Interviewer: What chemical problem does this site on the bacterial antirestriction protein ArdA pose?

Designer: It mixes aromatic side chains with many acidic ones, so a binder must cover greasy patches while accommodating nearby negative charge. Every structure and effect here comes from a model, with no experimental test.

Interviewer: The target sequence is: MLNIFVNTWGNYNENGADGGAWITLPKDADELQELLEQIAENMGDTDPEFAIHDYEWTCEWEGFEISEYANIEELNEFCQRLSELNDYESKVYAAAVEYYGRENVEIDEIDEFNLYTDITDNYDLGYYWAVESGCYNTDELGTLGRYIDYEGFGRDIALEADGGFTTYGFIERC

The starting minibinder, our initial baseline, is: MKELSREEIFKGLKEIKKLLKEARKKLKGKNLSPQDIFKKAKEEKEAKGSSSPYDSFDEMKDILKDIILKLMEEKQ

This is the structural model for those sequences.
């Protein structure tokens, strides 16, 4: 999911990128701890501070920036939770991050949101709630059905929500 | 659905959204959008011999509750 190039700050300051290692996340927490201890031992660093000097996402999360100061164990837990998301949950998290900002969305909070996938404007939102939801059958209106103001209905629905449109659809906080 | 004022429609929508809020937590870990739930509710209504729109938000809520309960009991 995520490859990180890890060094200690002590070794980097003395030797540059020499001695750094690539780690693949997510990884078993005990195996990760053992690997980090081994990396520090190989560098002779008894009180290591780890740095992430490069990274590569091998999945849909490639837009996420990783700080060189990030806590690796916390990053590993984040990658583990990302790997456990199903298709709908992944879209919910992506849409919530897009609309509310990454700093305002915890991955453990995605059940606080609903996403109406592929509904990206007021017209589609209004049509969904009026017709696709099952509330009305506008085919029975014949020609009059063309004059329904779905855009206006959708706009009113969107204004009453805590949320908005994203590239994934209409996201709202429950 | 029968003729409703704007106020009655938005009251009904709020009630449906509250139900979906509760459903989101009950169906945690299921690969189901609100749209999937609505689609299954329409299929349930059709299976009972009615392809017409919901008569009321009360009917819509009742069918949605039944579908949510069934989905909670399904194994993934």
């Amino acid at each position: 999911m995520l490859n990180i190039f890890v060094n200690t700050w002590g070794n980097y300051n003395e030797n540059g990128a020499d001695g750094g290692a690539w780690i693949t996340l997510p990884k078993d927490a005990d195996e990760l701890q053992e690997l980090l201890e081994q990396i520090a031992e190989n560098m002779g660093d008894t009180d290591p501070e780890f740095a992430i000097h490069d990274y590569e996402w091998t999945c849909e999360w490639e837009g996420f920036e990783i700080s060189e100061y990030a806590n690796i164990e916390e990053l590993n837990e984040f990658c583990q939770r990302l790997s456990e998301l199903n298709d709908y949950e992944s879209k919910v998290y992506a849409a919530a991050v897009e609309y509310y900002g990454r700093e305002n969305v915890e991955i453990d909070e995605i059940d606080e949101f609903n996403l109406y996938t592929d509904i990206t404007d007021n017209y589609d939102l209004g049509y969904y709630w009026a017709v696709e939801s099952g509330c009305y059958n506008t085919d029975e209106l014949g020609t009059l059905g063309r004059y329904i103001d779905y855009e206006g209905f959708g706009r009113d629905i969107a204004l009453e929500a805590d949320g908005g449109f994203t590239t994934y659809g209409f996201i709202e906080r429950c | 659905m029968k003729e409703l004022s704007r106020e009655e429609i938005f009251k009904g929508l709020k009630e449906i959204k509250k139900l979906l809020k509760e459903a989101r937590k009950k169906l945690k870990g299921k690969n189901l959008s609100p749209q999937d739930i609505f689609k299954k509710a329409k299929e349930e209504k059709e299976a009972k011999g009615s392809s017409s729109p919901y008569d009321s938000f009360d009917e819509m809520k009742d069918i949605l509750k039944d579908i949510i309960l069934k989905l909670m009991e399904e194994k993934q």

What happens when the binder takes Glu3Asn, Phe10Leu and Tyr54Phe?

Designer: Predicted affinity increases, and this mutant becomes the baseline. In the first helix, Phe10 spans the target's Phe153, Asp156, Ile157 and Glu160, whereas Leu10 keeps only Ile157. Loop position 3 makes no lasting contact either way, and Phe54 retains the backbone hydrogen bond to target Gly134. These contacts don't explain the gain.

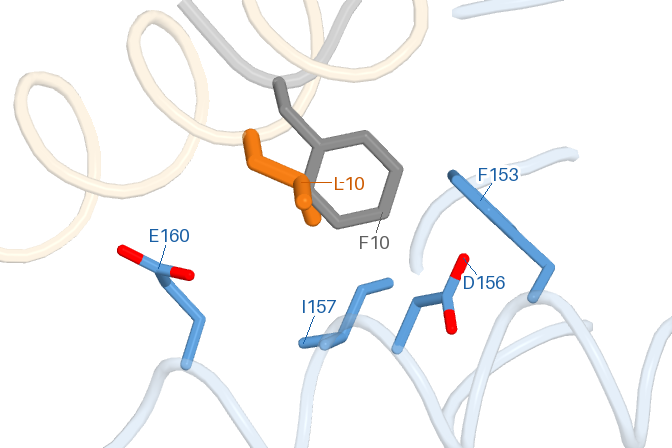
Phe10Leu beside target Phe153, Asp156, Ile157 and Glu160, with the old side chain gray, the new one orange and target residues blue. Dashes in these pictures mark polar contacts in a single prediction; the discussion ignores those that don't recur across predictions.

Interviewer: What about Leu10Phe with Lys17Gln?

Designer: Computed binding goes down. Phe10 recovers its broad contact, while Gln17, also in the first helix, stays against target Trp129 but loses the salt bridge to Glu172. Either swap could be responsible.

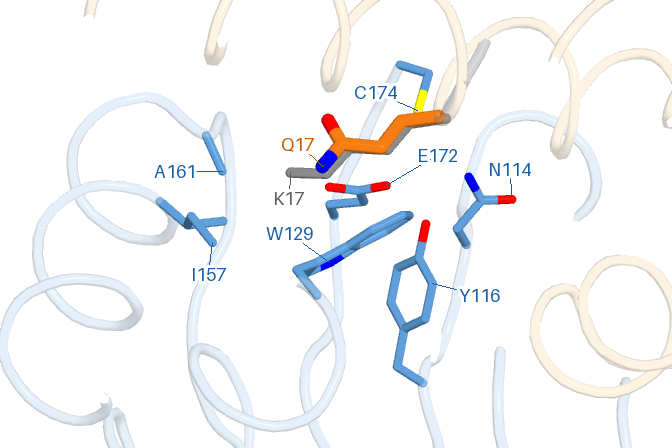
Lys17Gln near target Asn114, Trp129 and Glu172.

Interviewer: And Ser33Gln with Pro34Ile, where the second helix begins?

Designer: The pair is predicted to be deleterious. Gln33 gains a hydrogen bond to target Thr117, but binder Gln35 loses its bond to that side chain. Ile34 gives up proline's contact with target Tyr88. Proline suits the start of a helix, so its shape may matter too.

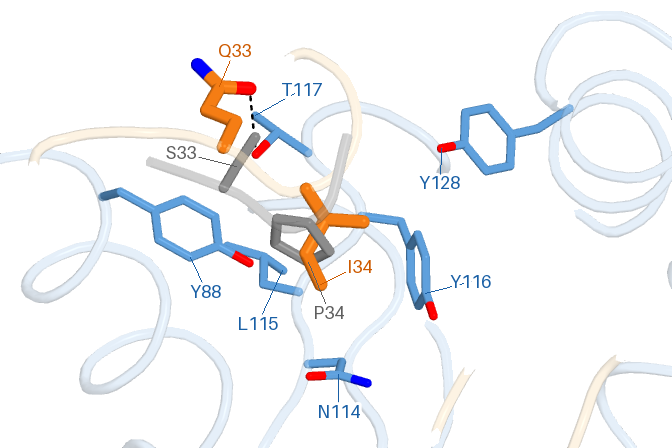
Pro34Ile and Ser33Gln near target Tyr88, Tyr116 and Thr117.

Interviewer: How do Lys21Arg, Leu32Gln and Lys42Ile fare?

Designer: Predicted affinity decreases sharply. Arg21 lacks lysine's salt bridge to target Glu112 and its hydrogen bond to the Cys174 backbone. Ile42, in the second helix, cannot donate lysine's bond to the target's Glu132 backbone. Position 32 only grazes target Tyr88 either way. Losing those polar links may contribute.

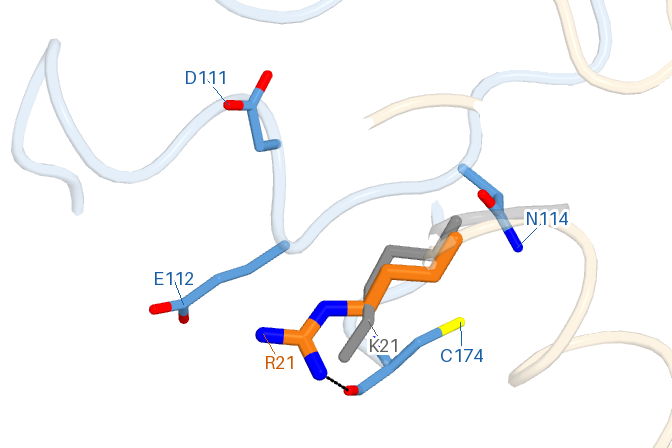
Lys21Arg near target Glu112 and Cys174.

Interviewer: What do Gln35Met and Lys42Arg do?

Designer: Together they are predicted to be neutral, so the baseline stays. Met35 trades hydrogen bonds with target Thr117 for contact with Ile119, while remaining against Tyr116 and Tyr128. Arg42 preserves the bond to the target's Glu132 backbone. Added nonpolar contact may offset the lost bonds.

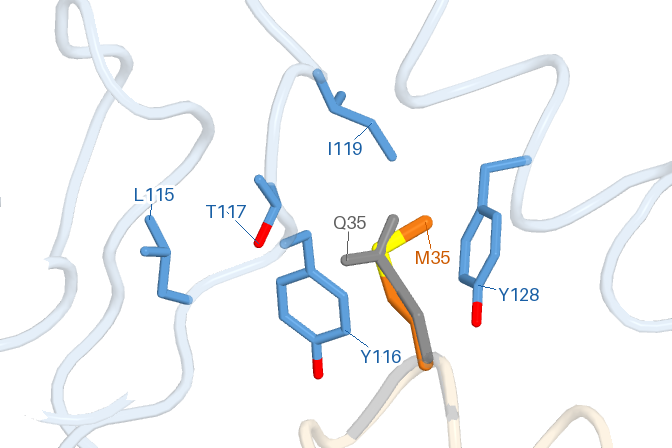
Gln35Met among target Tyr116, Thr117, Ile119 and Tyr128.

Interviewer: And Pro53Lys with Phe54Val, in the loop before the third helix?

Designer: This mutant is less likely to bind, by the model. Lys53 adds a salt bridge to target Asp139 and a hydrogen bond to the Val131 backbone, and Val54 keeps the bond to Gly134. However, binder Met1 loses its backbone bond to target Cys135. Removing proline and an aromatic ring may loosen the loop.

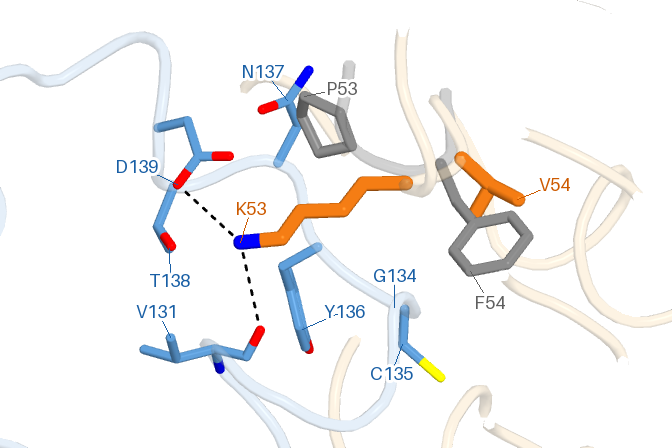
Pro53Lys and Phe54Val near target Val131, Gly134, Cys135 and Asp139.

Interviewer: What follows from Lys17Asp and Phe38Val?

Designer: Computed binding goes up, and both swaps join the baseline. Asp17 abandons the salt bridge to target Glu172 and sits near that like charge, but hydrogen-bonds to Tyr116. Val38 touches target Ser133, as phenylalanine did. Binder Leu13 and Leu20 now reach target Phe153 and Tyr116 respectively, and binder Lys21 switches from Glu112 to Glu172. Smaller side chains may let the first helix settle better, though neither swap is isolated.

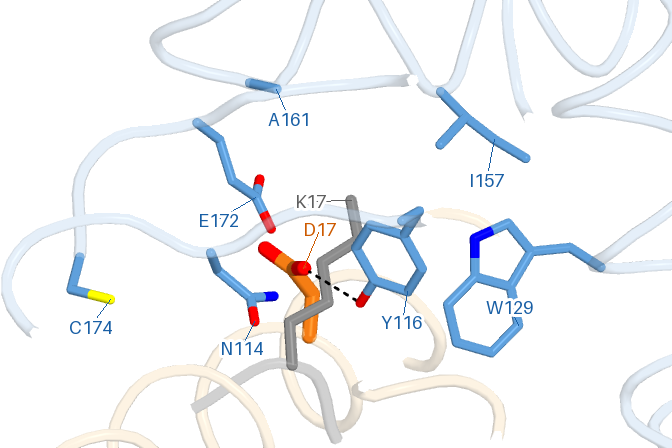
Lys17Asp near target Tyr116, Trp129 and Glu172.

Interviewer: How about Ile9Met, Lys25Leu and Gly29Lys?

Designer: They are predicted to impair binding severely, leaving no reliable bound arrangement. In the baseline, Ile9 rests against target Phe153, Lys25 pairs with Glu112, and the Gly29 backbone bonds to Asn86. Leucine cannot form that salt bridge, and lysine may strain a turn suited to glycine.

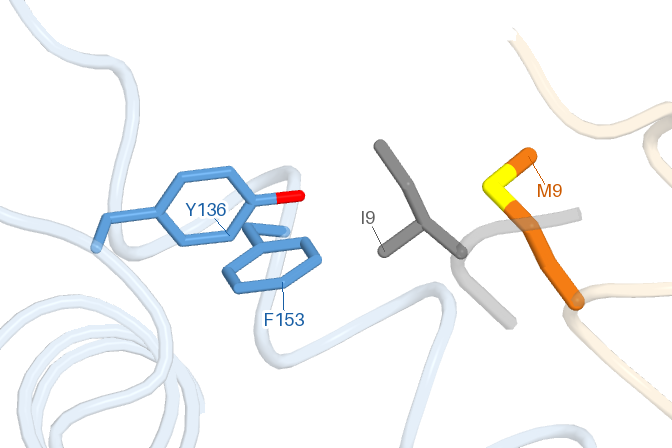
Ile9Met, overlaid on the baseline pose, near target Tyr136 and Phe153.

Interviewer: What about Leu10Tyr and Asp17Ser?

Designer: Predicted affinity decreases. Tyr10 adds a hydrogen bond to target Asp156, and Ser17 bonds to both Tyr116 and Glu172, removing the charge repulsion. Yet binder Leu13 and Leu20 lose their recently gained aromatic partners, which may outweigh the polar additions.

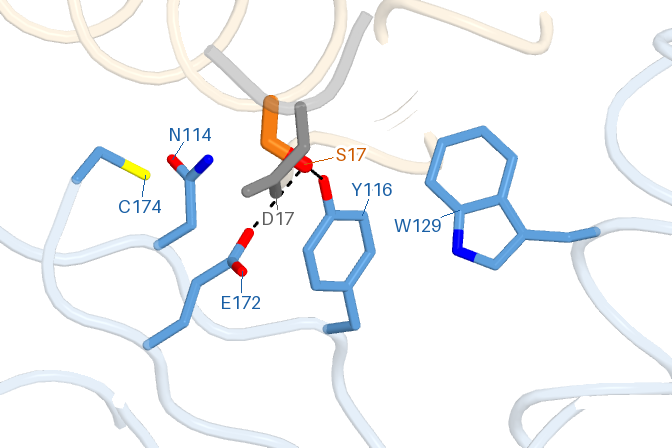
Asp17Ser near target Asn114, Tyr116 and Glu172.

Interviewer: And Asp17Leu, Arg24Val and Asn31Leu?

Designer: Computed binding falls steeply. Leu17 loses the bond to target Tyr116 and only brushes Trp129. Val24 cannot replace arginine's hydrogen bonds to the target backbone at Ile110 and Phe113. The binder shifts, with Leu31 lying against target Tyr88, Glu89, Ile110 and Asp111, and binder Met1 leaves Cys135. Those polar side chains plausibly help fix the orientation.

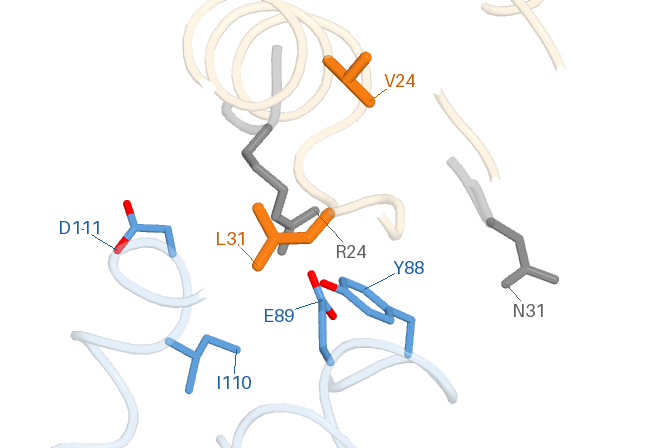
Asn31Leu and Arg24Val, with the old binder overlaid on the new pose, near target Tyr88, Glu89, Ile110 and Asp111.

Interviewer: What happens with Leu10Ile, Ile16Val and Lys21Thr?

Designer: The mutant is far less likely to bind, by the model, and its placement is uncertain. Baseline Leu10 touches target Asp156 and Ile157, Ile16 meets Trp129, and Lys21 bonds to Glu172 and the Arg173 backbone. Valine and threonine may be too short for those jobs, and threonine lacks the charge.

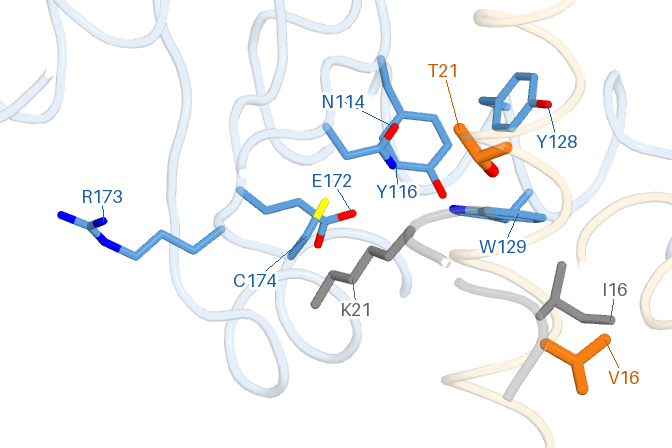
Lys21Thr and Ile16Val, overlaid on the baseline pose, near target Trp129, Glu172 and Arg173.

Interviewer: How do Lys28Asn, Pro34Trp and Lys42His compare?

Designer: They are predicted to be strongly deleterious, with no dependable complex. Baseline Lys28 just skims target Asp111, and Lys42 touches Gly134. Pro34 nestles among target Tyr88, Leu115 and Tyr116, where tryptophan may be too bulky.

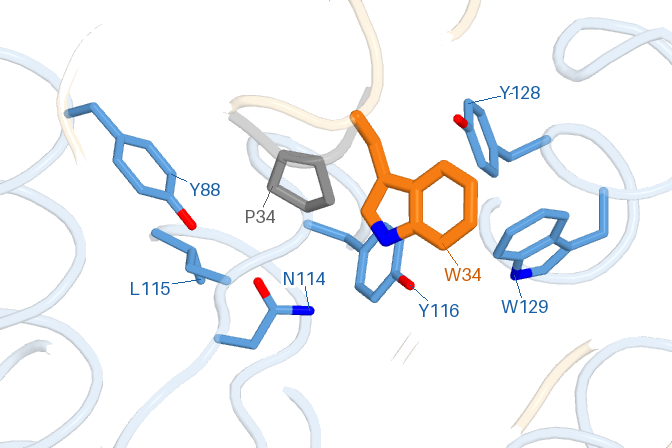
Pro34Trp, overlaid on the baseline pose, near target Tyr88, Leu115 and Tyr116.

Interviewer: And Arg6Ser, Leu10Phe and Lys21Arg?

Designer: Predicted affinity is essentially unchanged, and the baseline stands. Ser6 loses the salt bridge to target Asp156, while Phe10 adds contact with Phe153. Arg21 stays against target Glu172 without lysine's polar bonds, and binder Arg24 gains a salt bridge to Asp111. Gains may balance losses, so neither Phe10 nor Arg21 is always costly.

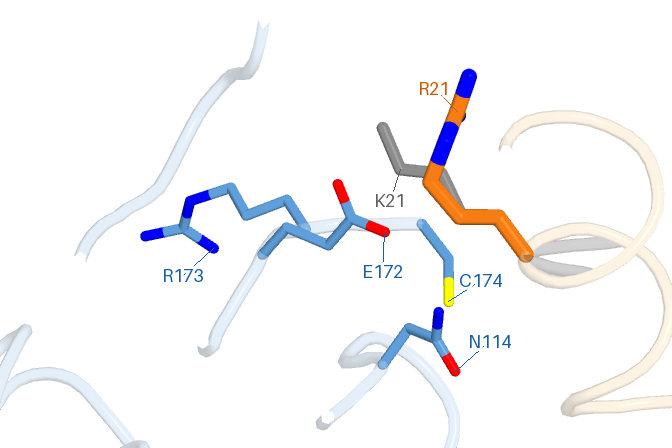
Lys21Arg near target Asn114, Glu172, Arg173 and Cys174.

Interviewer: What about Gln35Glu with Asp62Arg?

Designer: Computed binding drops drastically, and the model cannot place the binder with confidence. Gln35 lies against target Tyr116 and Tyr128 and bonds to the Thr117 backbone. Glutamate would put negative charge there, on an already acidic target. Asp62, in the third helix, has no stable target contact, though replacing it could affect the fold.

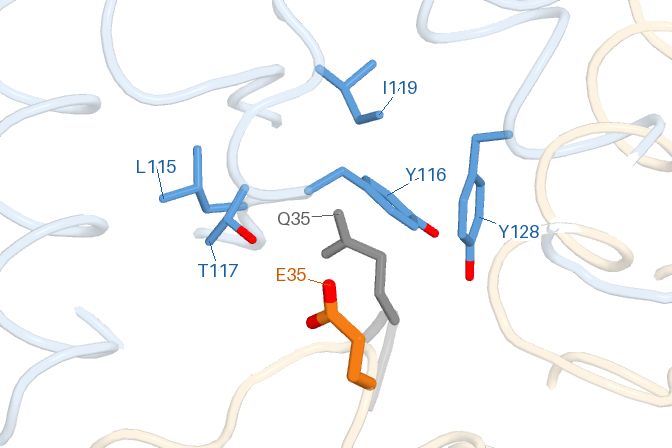
Gln35Glu, overlaid on the baseline pose, near target Tyr116, Thr117 and Tyr128.

Interviewer: What do Met1Phe, Lys14Arg and Leu32Gln do?

Designer: They are predicted to impair binding greatly, and no trustworthy complex emerges. Met1 lies along target Cys135 and Tyr136, where a rigid ring may fit poorly. Lys14 pairs with target Glu160, as arginine could in principle. Leu32Gln again accompanies a large loss despite hardly meeting the target, so leucine might support the binder's own loop.

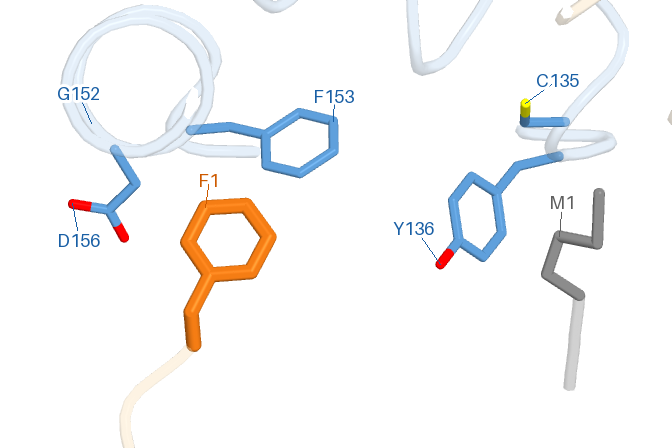
Met1Phe, overlaid on the baseline pose, near target Cys135 and Tyr136.

Interviewer: And Asn31Gln with Gln35Ala?

Designer: Predicted affinity decreases greatly, with no convincing bound position. Asn31 bonds to the target's Tyr88 backbone, a geometry that longer glutamine may miss. Ala35 is probably too small to cover target Tyr116 and Tyr128 as glutamine and methionine do.

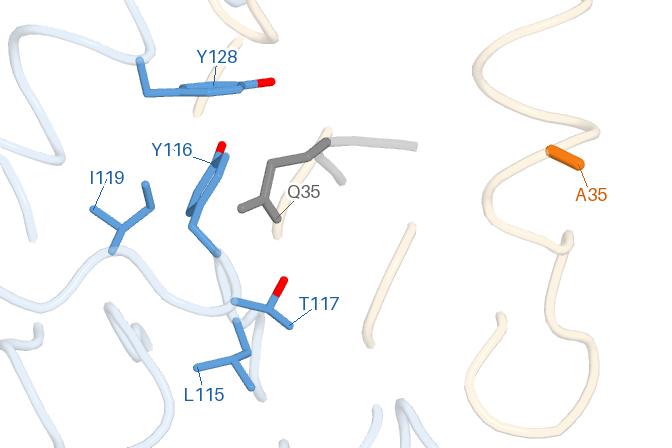
Gln35Ala, overlaid on the baseline pose, near target Tyr116, Thr117 and Tyr128.

Interviewer: How about Lys28Glu and Phe54Ser?

Designer: By the model, this mutant is much less likely to bind, and its docking is unresolved. Glu28 would bring like charge toward target Asp111. Ser54 could still offer its backbone to target Gly134, but lacks the ring that rests there and may steady the loop.

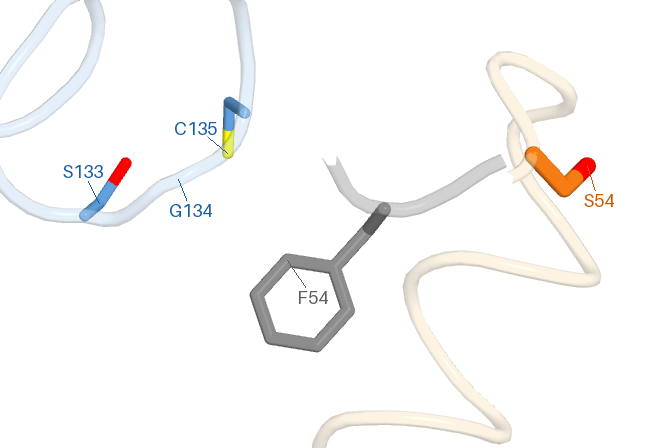
Phe54Ser, overlaid on the baseline pose, near target Ser133, Gly134 and Cys135.

Interviewer: Which design comes out best overall?

Designer: The one carrying Glu3Asn, Phe10Leu, Lys17Asp, Phe38Val and Tyr54Phe. Its predicted binding is far better than the starting design's, with a confidently modelled interface.

Its sequence is: MKNLSREEILKGLKEIDKLLKEARKKLKGKNLSPQDIVKKAKEEKEAKGSSSPFDSFDEMKDILKDIILKLMEEKQ

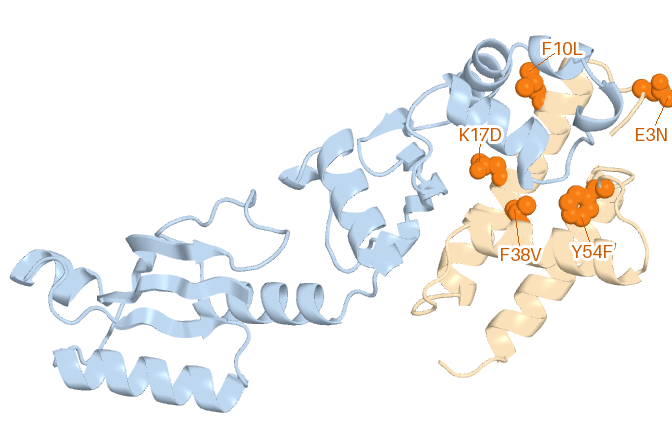
The whole final complex, with the target pale blue, the binder pale orange and side chains that differ from the start as orange spheres.

Interviewer: So what does this target want from a binder?

Designer: The predictions favor a nonpolar first-helix face, with binder Ile9, Leu10, Leu13, Ile16 and Leu20 covering target Phe153, Ile157, Trp129 and Tyr116. Around it, binder Lys14, Lys21 and Lys25 pair with target glutamates, Arg24 grips the target backbone, and short, polar Asp17 bonds to Tyr116.

Further along the binder, they favor Asn31 and compact Pro34 beside target Tyr88, a long uncharged side chain at 35, and small Val38. Binder Met1 and an aromatic residue at 54 hold the target's Gly134 to Tyr136 loop.

They disfavor combinations that strip the polar anchors at 21, 24 or 25, crowd position 34, shrink 35 or 54, or put acid at 28 or 35. Since swaps come in groups, these individual preferences remain inferences. Extra hydrogen bonds are not enough to raise predicted affinity when existing contacts are lost.